Side-chain swaps in a nanobody against a cytochrome c oxidase subunit

The starting design was a 124-residue nanobody, modelled with all three binding loops against a largely helical surface of a cytochrome c oxidase subunit from Neopterygii. Every structure and binding outcome described here was predicted computationally, and none was measured.

Target sequence: MSETIEEKIKTYRTAPFDARFPNTNQTRNCYQNYLDFHRCNKALSSKGQDVAPCQWYQRVYKSLCPMGWVSKWDEQIENGNFPGKI

Starting nanobody: QVQLQESGGGLVQAGGSLRLSCTTSGFPIRRYGMSWFRQAPGEEREFVGAINLIYDVTDYADSVKGRFTISRDNAKNTFYLQMNSLKTEDTAVYYCAKGPRYGIGRNPEDYDYWGQGTQVTVSS

Folding the sequences together gives this model.
Amino acid sequence: MSETIEEKIKTYRTAPFDARFPNTNQTRNCYQNYLDFHRCNKALSSKGQDVAPCQWYQRVYKSLCPMGWVSKWDEQIENGNFPGKI
Amino acid sequence: QVQLQESGGGLVQAGGSLRLSCTTSGFPIRRYGMSWFRQAPGEEREFVGAINLIYDVTDYADSVKGRFTISRDNAKNTFYLQMNSLKTEDTAVYYCAKGPRYGIGRNPEDYDYWGQGTQVTVSS
Repeated sequence: MSETIEEKIKTYRTAPFDARFPNTNQTRNCYQNYLDFHRCNKALSSKGQDVAPCQWYQRVYKSLCPMGWVSKWDEQIENGNFPGKI
Repeated sequence: QVQLQESGGGLVQAGGSLRLSCTTSGFPIRRYGMSWFRQAPGEEREFVGAINLIYDVTDYADSVKGRFTISRDNAKNTFYLQMNSLKTEDTAVYYCAKGPRYGIGRNPEDYDYWGQGTQVTVSS
């Protein structure tokens, strides 16, 4: 018997999202920090600069964002079909 | 496992051109920064250039800017270094390296996996 990503996503969607985000500001903060992480990495990389400062945004969005959203966004980033402007 | 193999090195006259290839396996190349370094005898590895495929961003050392171009072929899991207007100081062993997921760095210590290198010799 194996725990799958699908089982984790189901649990995450039914339990924490509707009950664990008490207002839209945390949801907007989640997404904005995800965008800022990637915008920061892109900008600093294009200047040949160390991207370590961008990790602050990643720590924030990992604490605020549902894991299933991050996984989906990461796939979209890698496939080049992420809808946000980076 | 993760593997990188450079090819395309050789002897070329100053002013000439050469294209190096870095064929990769064992990781999805769109996830990582990739770089070229070079090392002349008795010297430390020197940053040449890097690309981050997620952002399609490139960075080049000042000594090669305008002469070298990094490109990719995602279908072949291959990175290229096009070297034009070669100078005798470009003579070195050239290495490709796999770096961090979202960034590119100029420090060799930022990179975990390296190819074996390919010799480029530029004669005057």

Residues were numbered sequentially along each chain, without an antibody scheme. In the binder's CDR1, Arg30 and Arg31 met target Glu78. In CDR2, Tyr55 hydrogen-bonded to target His38 and lay against His38, Asn41, Lys42 and Ile86, while Ile54 touched target Ile77 and Val57 touched target Ser45 and Ser46. In CDR3, Arg101 formed a salt bridge with target Glu78, and Tyr102 rested on target Phe37, His38 and Asn41. Each mutant of the binder was made from, and compared with, the best design so far, called the baseline.

1. Swapping tyrosine 55 to phenylalanine, isoleucine 104 to arginine and arginine 106 to lysine was predicted to make binding far weaker. Phenylalanine lacked the hydroxyl with which Tyr55 could bond to target His38, and Arg104 put a charge where isoleucine had touched target Ser45. Either could have mattered, but the mutant could not be placed reliably on the target.

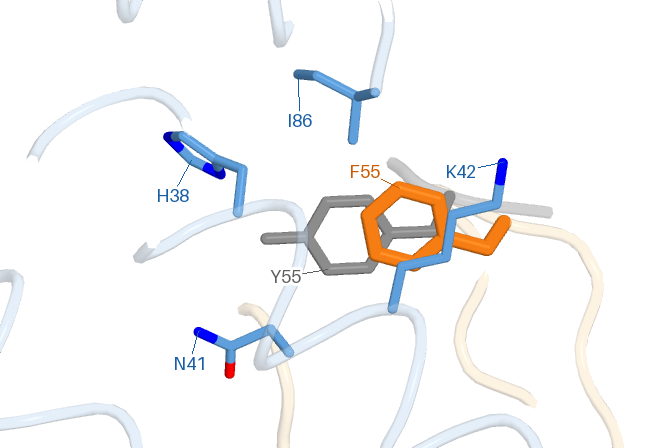
Tyrosine 55 to phenylalanine, with the old side chain in gray, the new in orange, and target His38, Asn41, Lys42 and Ile86 in blue. Each close-up shows one of several predicted models, with close polar atoms joined by dashes; only those that persist from model to model count as bonds in the text.

2. The predicted effect of isoleucine 54 to glutamate with tyrosine 55 to isoleucine was to weaken binding greatly. No dependable pose emerged. Plausibly, a carboxylate suited the nonpolar target Ile77 poorly, while Ile55 could supply neither tyrosine's ring nor its hydrogen bond.

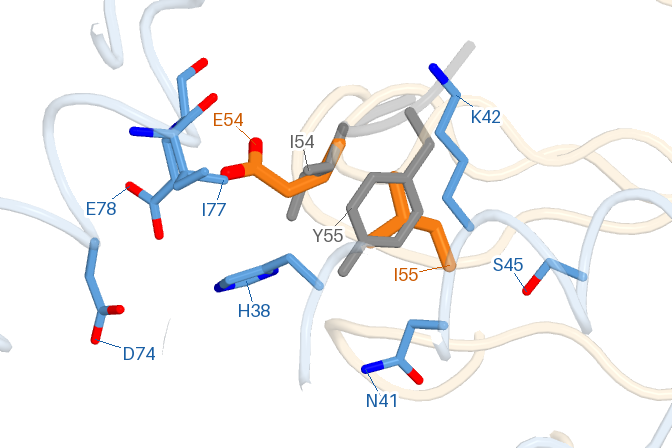
Isoleucine 54 to glutamate and tyrosine 55 to isoleucine, laid onto the earlier pose beside target His38, Asn41, Lys42 and Ile77.

3. Modelled binding after arginine 31 to tryptophan and valine 57 to alanine was weaker. The swaps removed a charge that had paired with target Glu78 and shortened the side chain against target Ser45 and Ser46. The new placement was uncertain, and neither swap could be blamed alone.

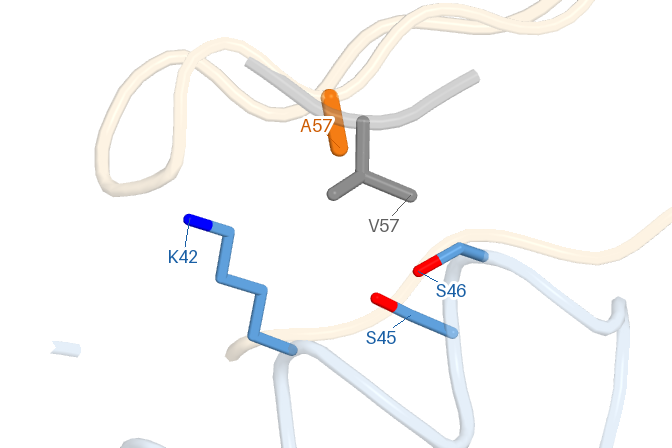
Valine 57 to alanine, beside target Lys42, Ser45 and Ser46.

4. For the mutant carrying arginine 31 to histidine, valine 57 to asparagine and threonine 58 to leucine, predicted association was disfavored relative to the baseline. Histidine, being mostly neutral, was unlikely to preserve the salt bridge to target Glu78, and Asn57 made a nonpolar contact residue polar. Thr58 had only grazed the target. Without a trustworthy pose, these explanations remained conjecture.

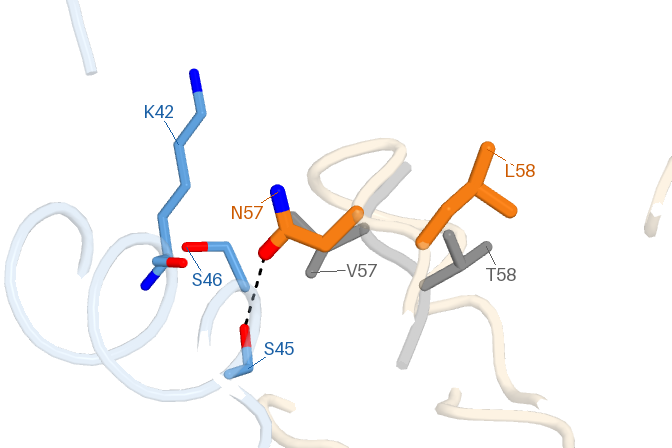
Valine 57 to asparagine and threonine 58 to leucine, near target Lys42, Ser45 and Ser46.

5. Changing arginine 30 to serine, valine 57 to isoleucine and tyrosine 102 to phenylalanine was expected to make binding weaker. Serine was probably too short to reproduce Arg30's hydrogen bond to the backbone of target Glu78. The mutant's position was unresolved, however, and the swaps could not be judged separately.

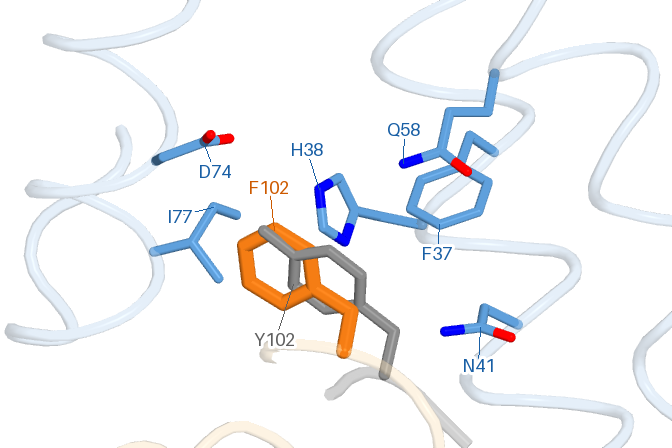
Tyrosine 102 to phenylalanine, among target Phe37, His38, Asn41, Asp74 and Ile77.

6. The computed effect of isoleucine 29 to serine with arginine 31 to lysine was to strengthen binding. Ser29 brushed target Glu78, whereas isoleucine had made no lasting contact. Lys31 gave up the salt bridge but stayed against Glu78, bonding to it through the binder's backbone. Binder Arg30 also switched to bonding through its own backbone and gained a hydrogen bond to target Asn79. The loop appeared to fit better as a whole, and this mutant became the baseline.

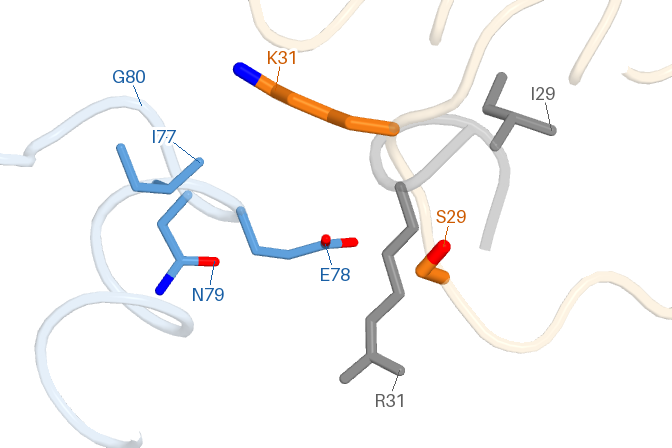
Isoleucine 29 to serine and arginine 31 to lysine, beside target Ile77, Glu78, Asn79 and Gly80.

7. Predicted binding after serine 29 to methionine, aspartate 59 to leucine and glycine 103 to valine was weaker. Leu59 settled against target Gly48 and Val103 grazed target Val51, but Met29 lost touch with target Glu78. Binder Arg30 also lost its hydrogen bonds to target Glu78 and Asn79, which may have outweighed new bonds to target Asn41 and a salt bridge from binder Lys31.

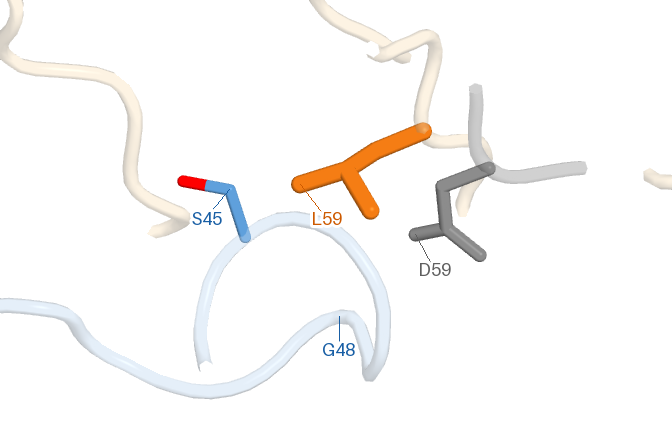
Aspartate 59 to leucine, near target Ser45 and Gly48.

8. With lysine 31 to arginine and tyrosine 102 to methionine, computed association was less favorable than for the baseline. Met102 reached target Asp74, Ile77 and Glu78 but left Phe37. Arg31 added contact with target Gly80, while its neighbor Arg30 lost its hydrogen bonds. Those bonds, or an aromatic ring against Phe37, may have been worth more than the added contacts.

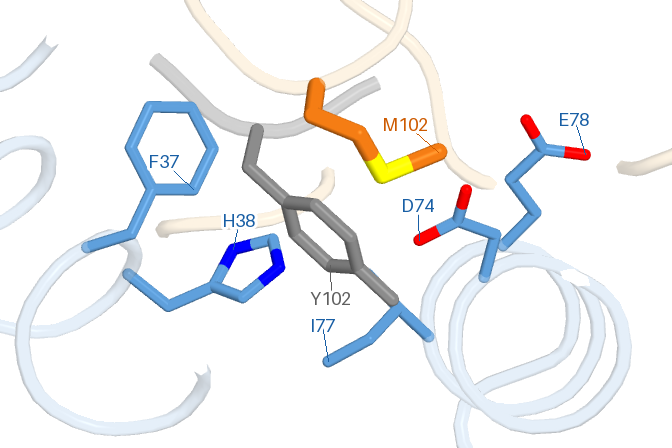
Tyrosine 102 to methionine, with the old binder laid onto the new pose, among target Phe37, His38, Asp74, Ile77 and Glu78.

9. Swapping tyrosine 55 to leucine and aspartate 59 to tryptophan was predicted to make binding much weaker. No credible arrangement of the complex resulted. Asp59 had been peripheral, so losing Tyr55's ring and its bond to target His38 seemed the likelier cause, although tryptophan's bulk could not be excluded.

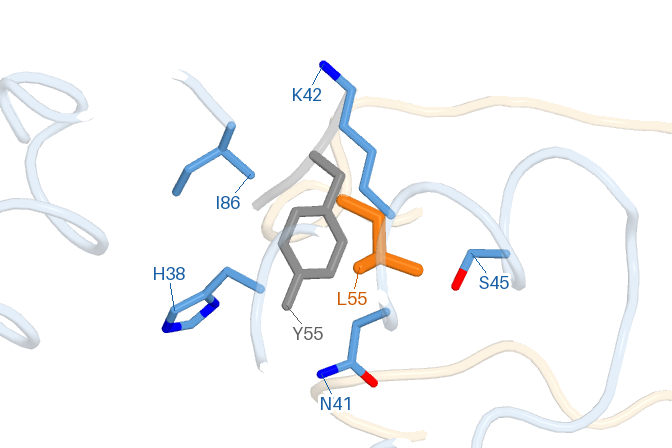
Tyrosine 55 to leucine, laid onto the earlier pose beside target His38, Asn41, Lys42 and Ile86.

10. Together, arginine 30 to lysine, threonine 58 to glutamate and tyrosine 102 to phenylalanine strengthened predicted binding. Phe102 kept target Phe37 and His38, extended to Asp74, Ile77 and Glu78, and bonded through its backbone to Asn41. Shedding the hydroxyl may have let the ring sit more snugly. Lys30 gave up arginine's salt bridge but bonded backbone to backbone with target Glu78, as did binder Lys31, while Glu58 only skimmed target Ser45. All three swaps entered the baseline.

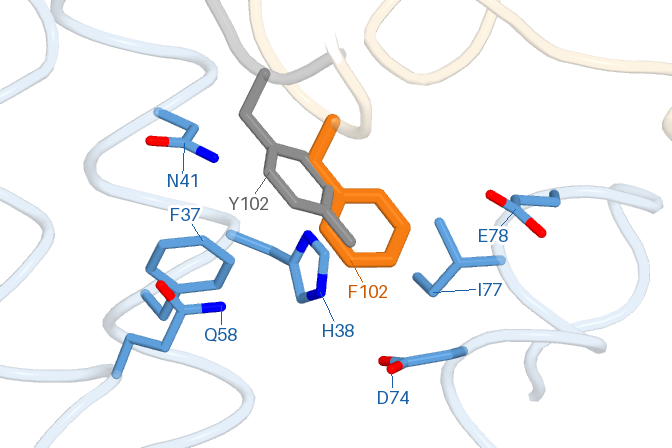
Tyrosine 102 to phenylalanine, among target Phe37, His38, Asn41, Asp74, Ile77 and Glu78.

11. Computed binding after tyrosine 55 to arginine and arginine 106 to glycine was far weaker. Tyr55 had been bonding to target His38 and Asn41, whereas Arg106 had scarcely reached target Gly48. A flexible cation beside target Lys42 was probably a poor substitute for the ring, though no reliable pose showed this.

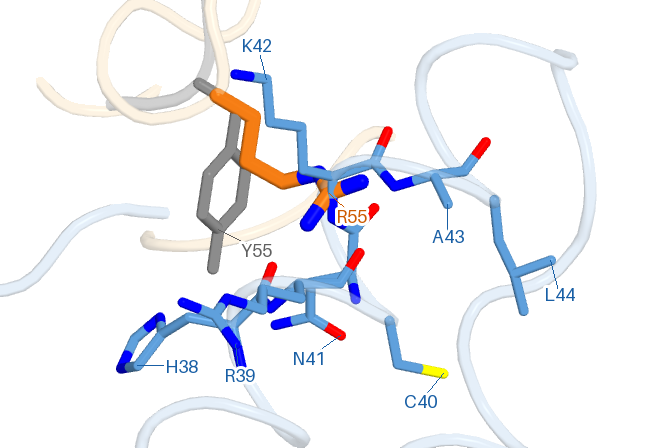
Tyrosine 55 to arginine, laid onto the earlier pose beside target His38, Arg39, Asn41 and Lys42.

12. For the mutant carrying lysine 30 to arginine, arginine 101 to proline and phenylalanine 102 to tyrosine, predicted association was strongly disfavored relative to the baseline. Pro101 forfeited the salt bridges to target Asp74 and Glu78. Tyr102 hydrogen-bonded to target Glu78 but no longer lay against Asp74, Ile77 or Glu78, and CDR1 lost its backbone-to-backbone bonds. The hold on this acidic patch seemed to have loosened broadly.

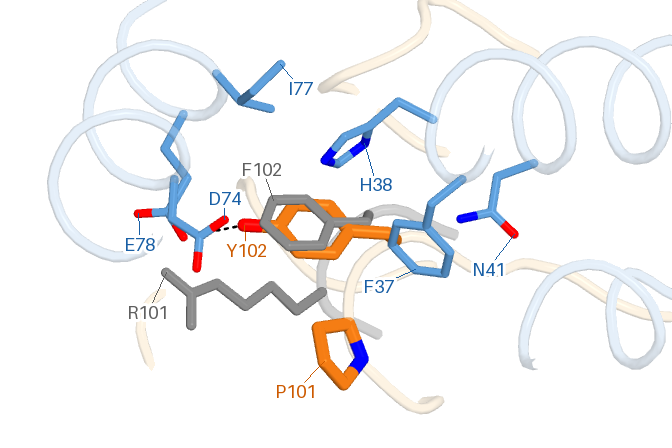
Arginine 101 to proline and phenylalanine 102 to tyrosine, near target Phe37, His38, Asp74 and Glu78.

13. Changing serine 29 to leucine, arginine 101 to lysine and phenylalanine 102 to tyrosine was expected to make binding far weaker. Lys101 paired with target Glu78 but missed Asp74, and Tyr102 again withdrew from target Asp74, Ile77 and Glu78. Leu29 made no lasting contact, and CDR1's backbone pairing disappeared. A new salt bridge from binder Lys31 and contacts between binder Ile104 and target Ser45 apparently did not compensate.

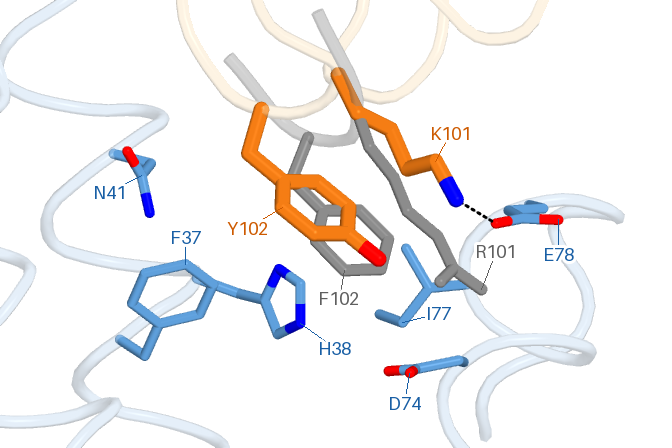
Arginine 101 to lysine and phenylalanine 102 to tyrosine, near target Phe37, His38, Asp74 and Glu78.

14. The modelled effect of proline 28 to glycine, lysine 31 to methionine and phenylalanine 102 to isoleucine was to weaken binding. The binder shifted, Met31 lost lysine's contacts with target Glu78 and Gly80, and Ile102 reached only target Phe37 and Asn41. Position 28 had no stable contact before or after, although glycine may have made the loop more flexible.

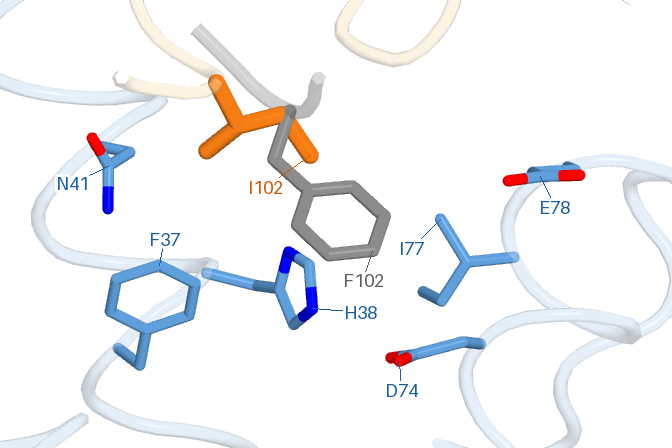
Phenylalanine 102 to isoleucine, among target Phe37, His38, Asn41 and Ile77.

15. Predicted binding after aspartate 59 to glutamate, arginine 101 to lysine and arginine 106 to histidine was weaker. Glu59 preserved the contact with target Gly48, and His106 lost only a glancing one. Lys101 again held target Glu78 without Asp74, suggesting that arginine's broad guanidinium group was better suited to spanning both acids. Binder Tyr55 and Phe102 also slipped off target Ile86 and Glu78, respectively.

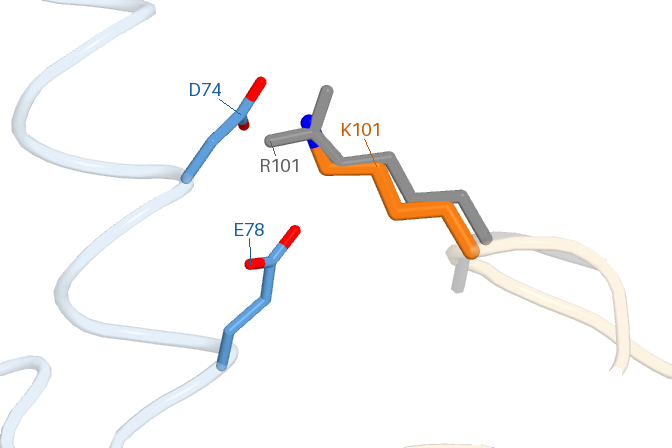
Arginine 101 to lysine, beside target Asp74 and Glu78.

16. For the mutant carrying glycine 103 to valine and glycine 105 to valine, predicted association was favored over the baseline. Val103 rested against target Asn41 and Val51, where glycine had offered no side chain. Val105 made no lasting contact. Added packing, a stiffer CDR3 or both could have explained the gain, and the two swaps were kept.

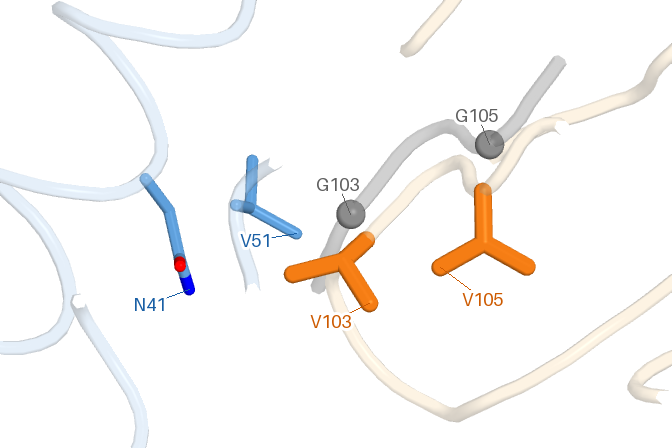
Glycine 103 to valine and glycine 105 to valine, with target Asn41 and Val51.

17. Swapping tyrosine 55 to serine, glutamate 58 to histidine and arginine 101 to tyrosine was predicted to make binding much weaker. The complex could not be modelled with confidence. Glu58 had been marginal, so the probable cause was the joint removal of the ring against target His38 and the charge bridging target Asp74 and Glu78.

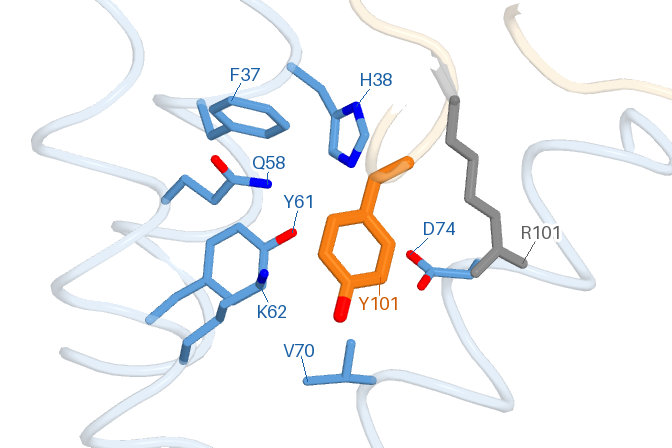
Arginine 101 to tyrosine, near target Phe37, His38, Tyr61 and Asp74.

The best design was mutant 16, which had a confidently modelled interface and was predicted to bind far better than the start. It combined Ser29 and Lys31 from mutant 6, Lys30, Glu58 and Phe102 from mutant 10, and its own Val103 and Val105.

Final nanobody: QVQLQESGGGLVQAGGSLRLSCTTSGFPSKKYGMSWFRQAPGEEREFVGAINLIYDVEDYADSVKGRFTISRDNAKNTFYLQMNSLKTEDTAVYYCAKGPRFVIVRNPEDYDYWGQGTQVTVSS

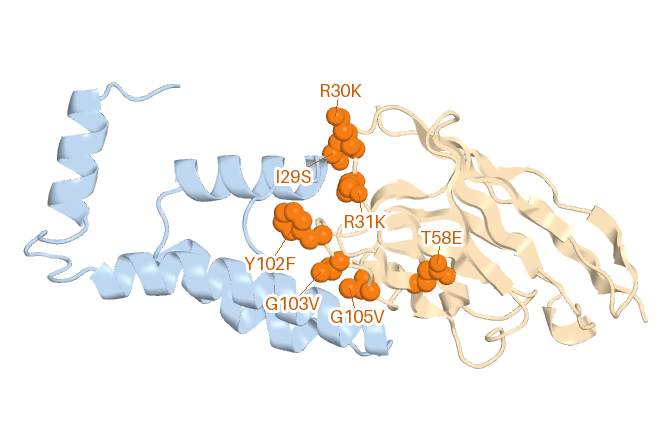
The final complex, with the target in pale blue, the binder in pale orange, and side chains that differ from the start as orange spheres.

Overall, the predictions favored a binder with two aromatic residues around target His38. Tyrosine at binder position 55 supplied both packing and hydrogen bonds to target His38 and Asn41. Phenylalanine at 102 spanned target Phe37 to Ile77, although mutant 5 showed that it did not guarantee a gain. The target's Asp74 and Glu78 were best served by arginine at 101. Binder Ser29, Lys30 and Lys31 formed a loop that met Glu78 through packing and backbone hydrogen bonds. Valine at 103 added contact with target Val51 and was favored alongside Val105, though not in mutant 7.

The predictions argued most strongly against replacing Tyr55, since every mutant that did so fared far worse. They also disfavored mutants that replaced Arg101, even with lysine, put bulky nonpolar residues at 29 or 31, or gave position 102 an aliphatic side chain or its hydroxyl back. Because every mutant combined several swaps, these preferences were inferred from recurring patterns, and none was established for a single residue alone.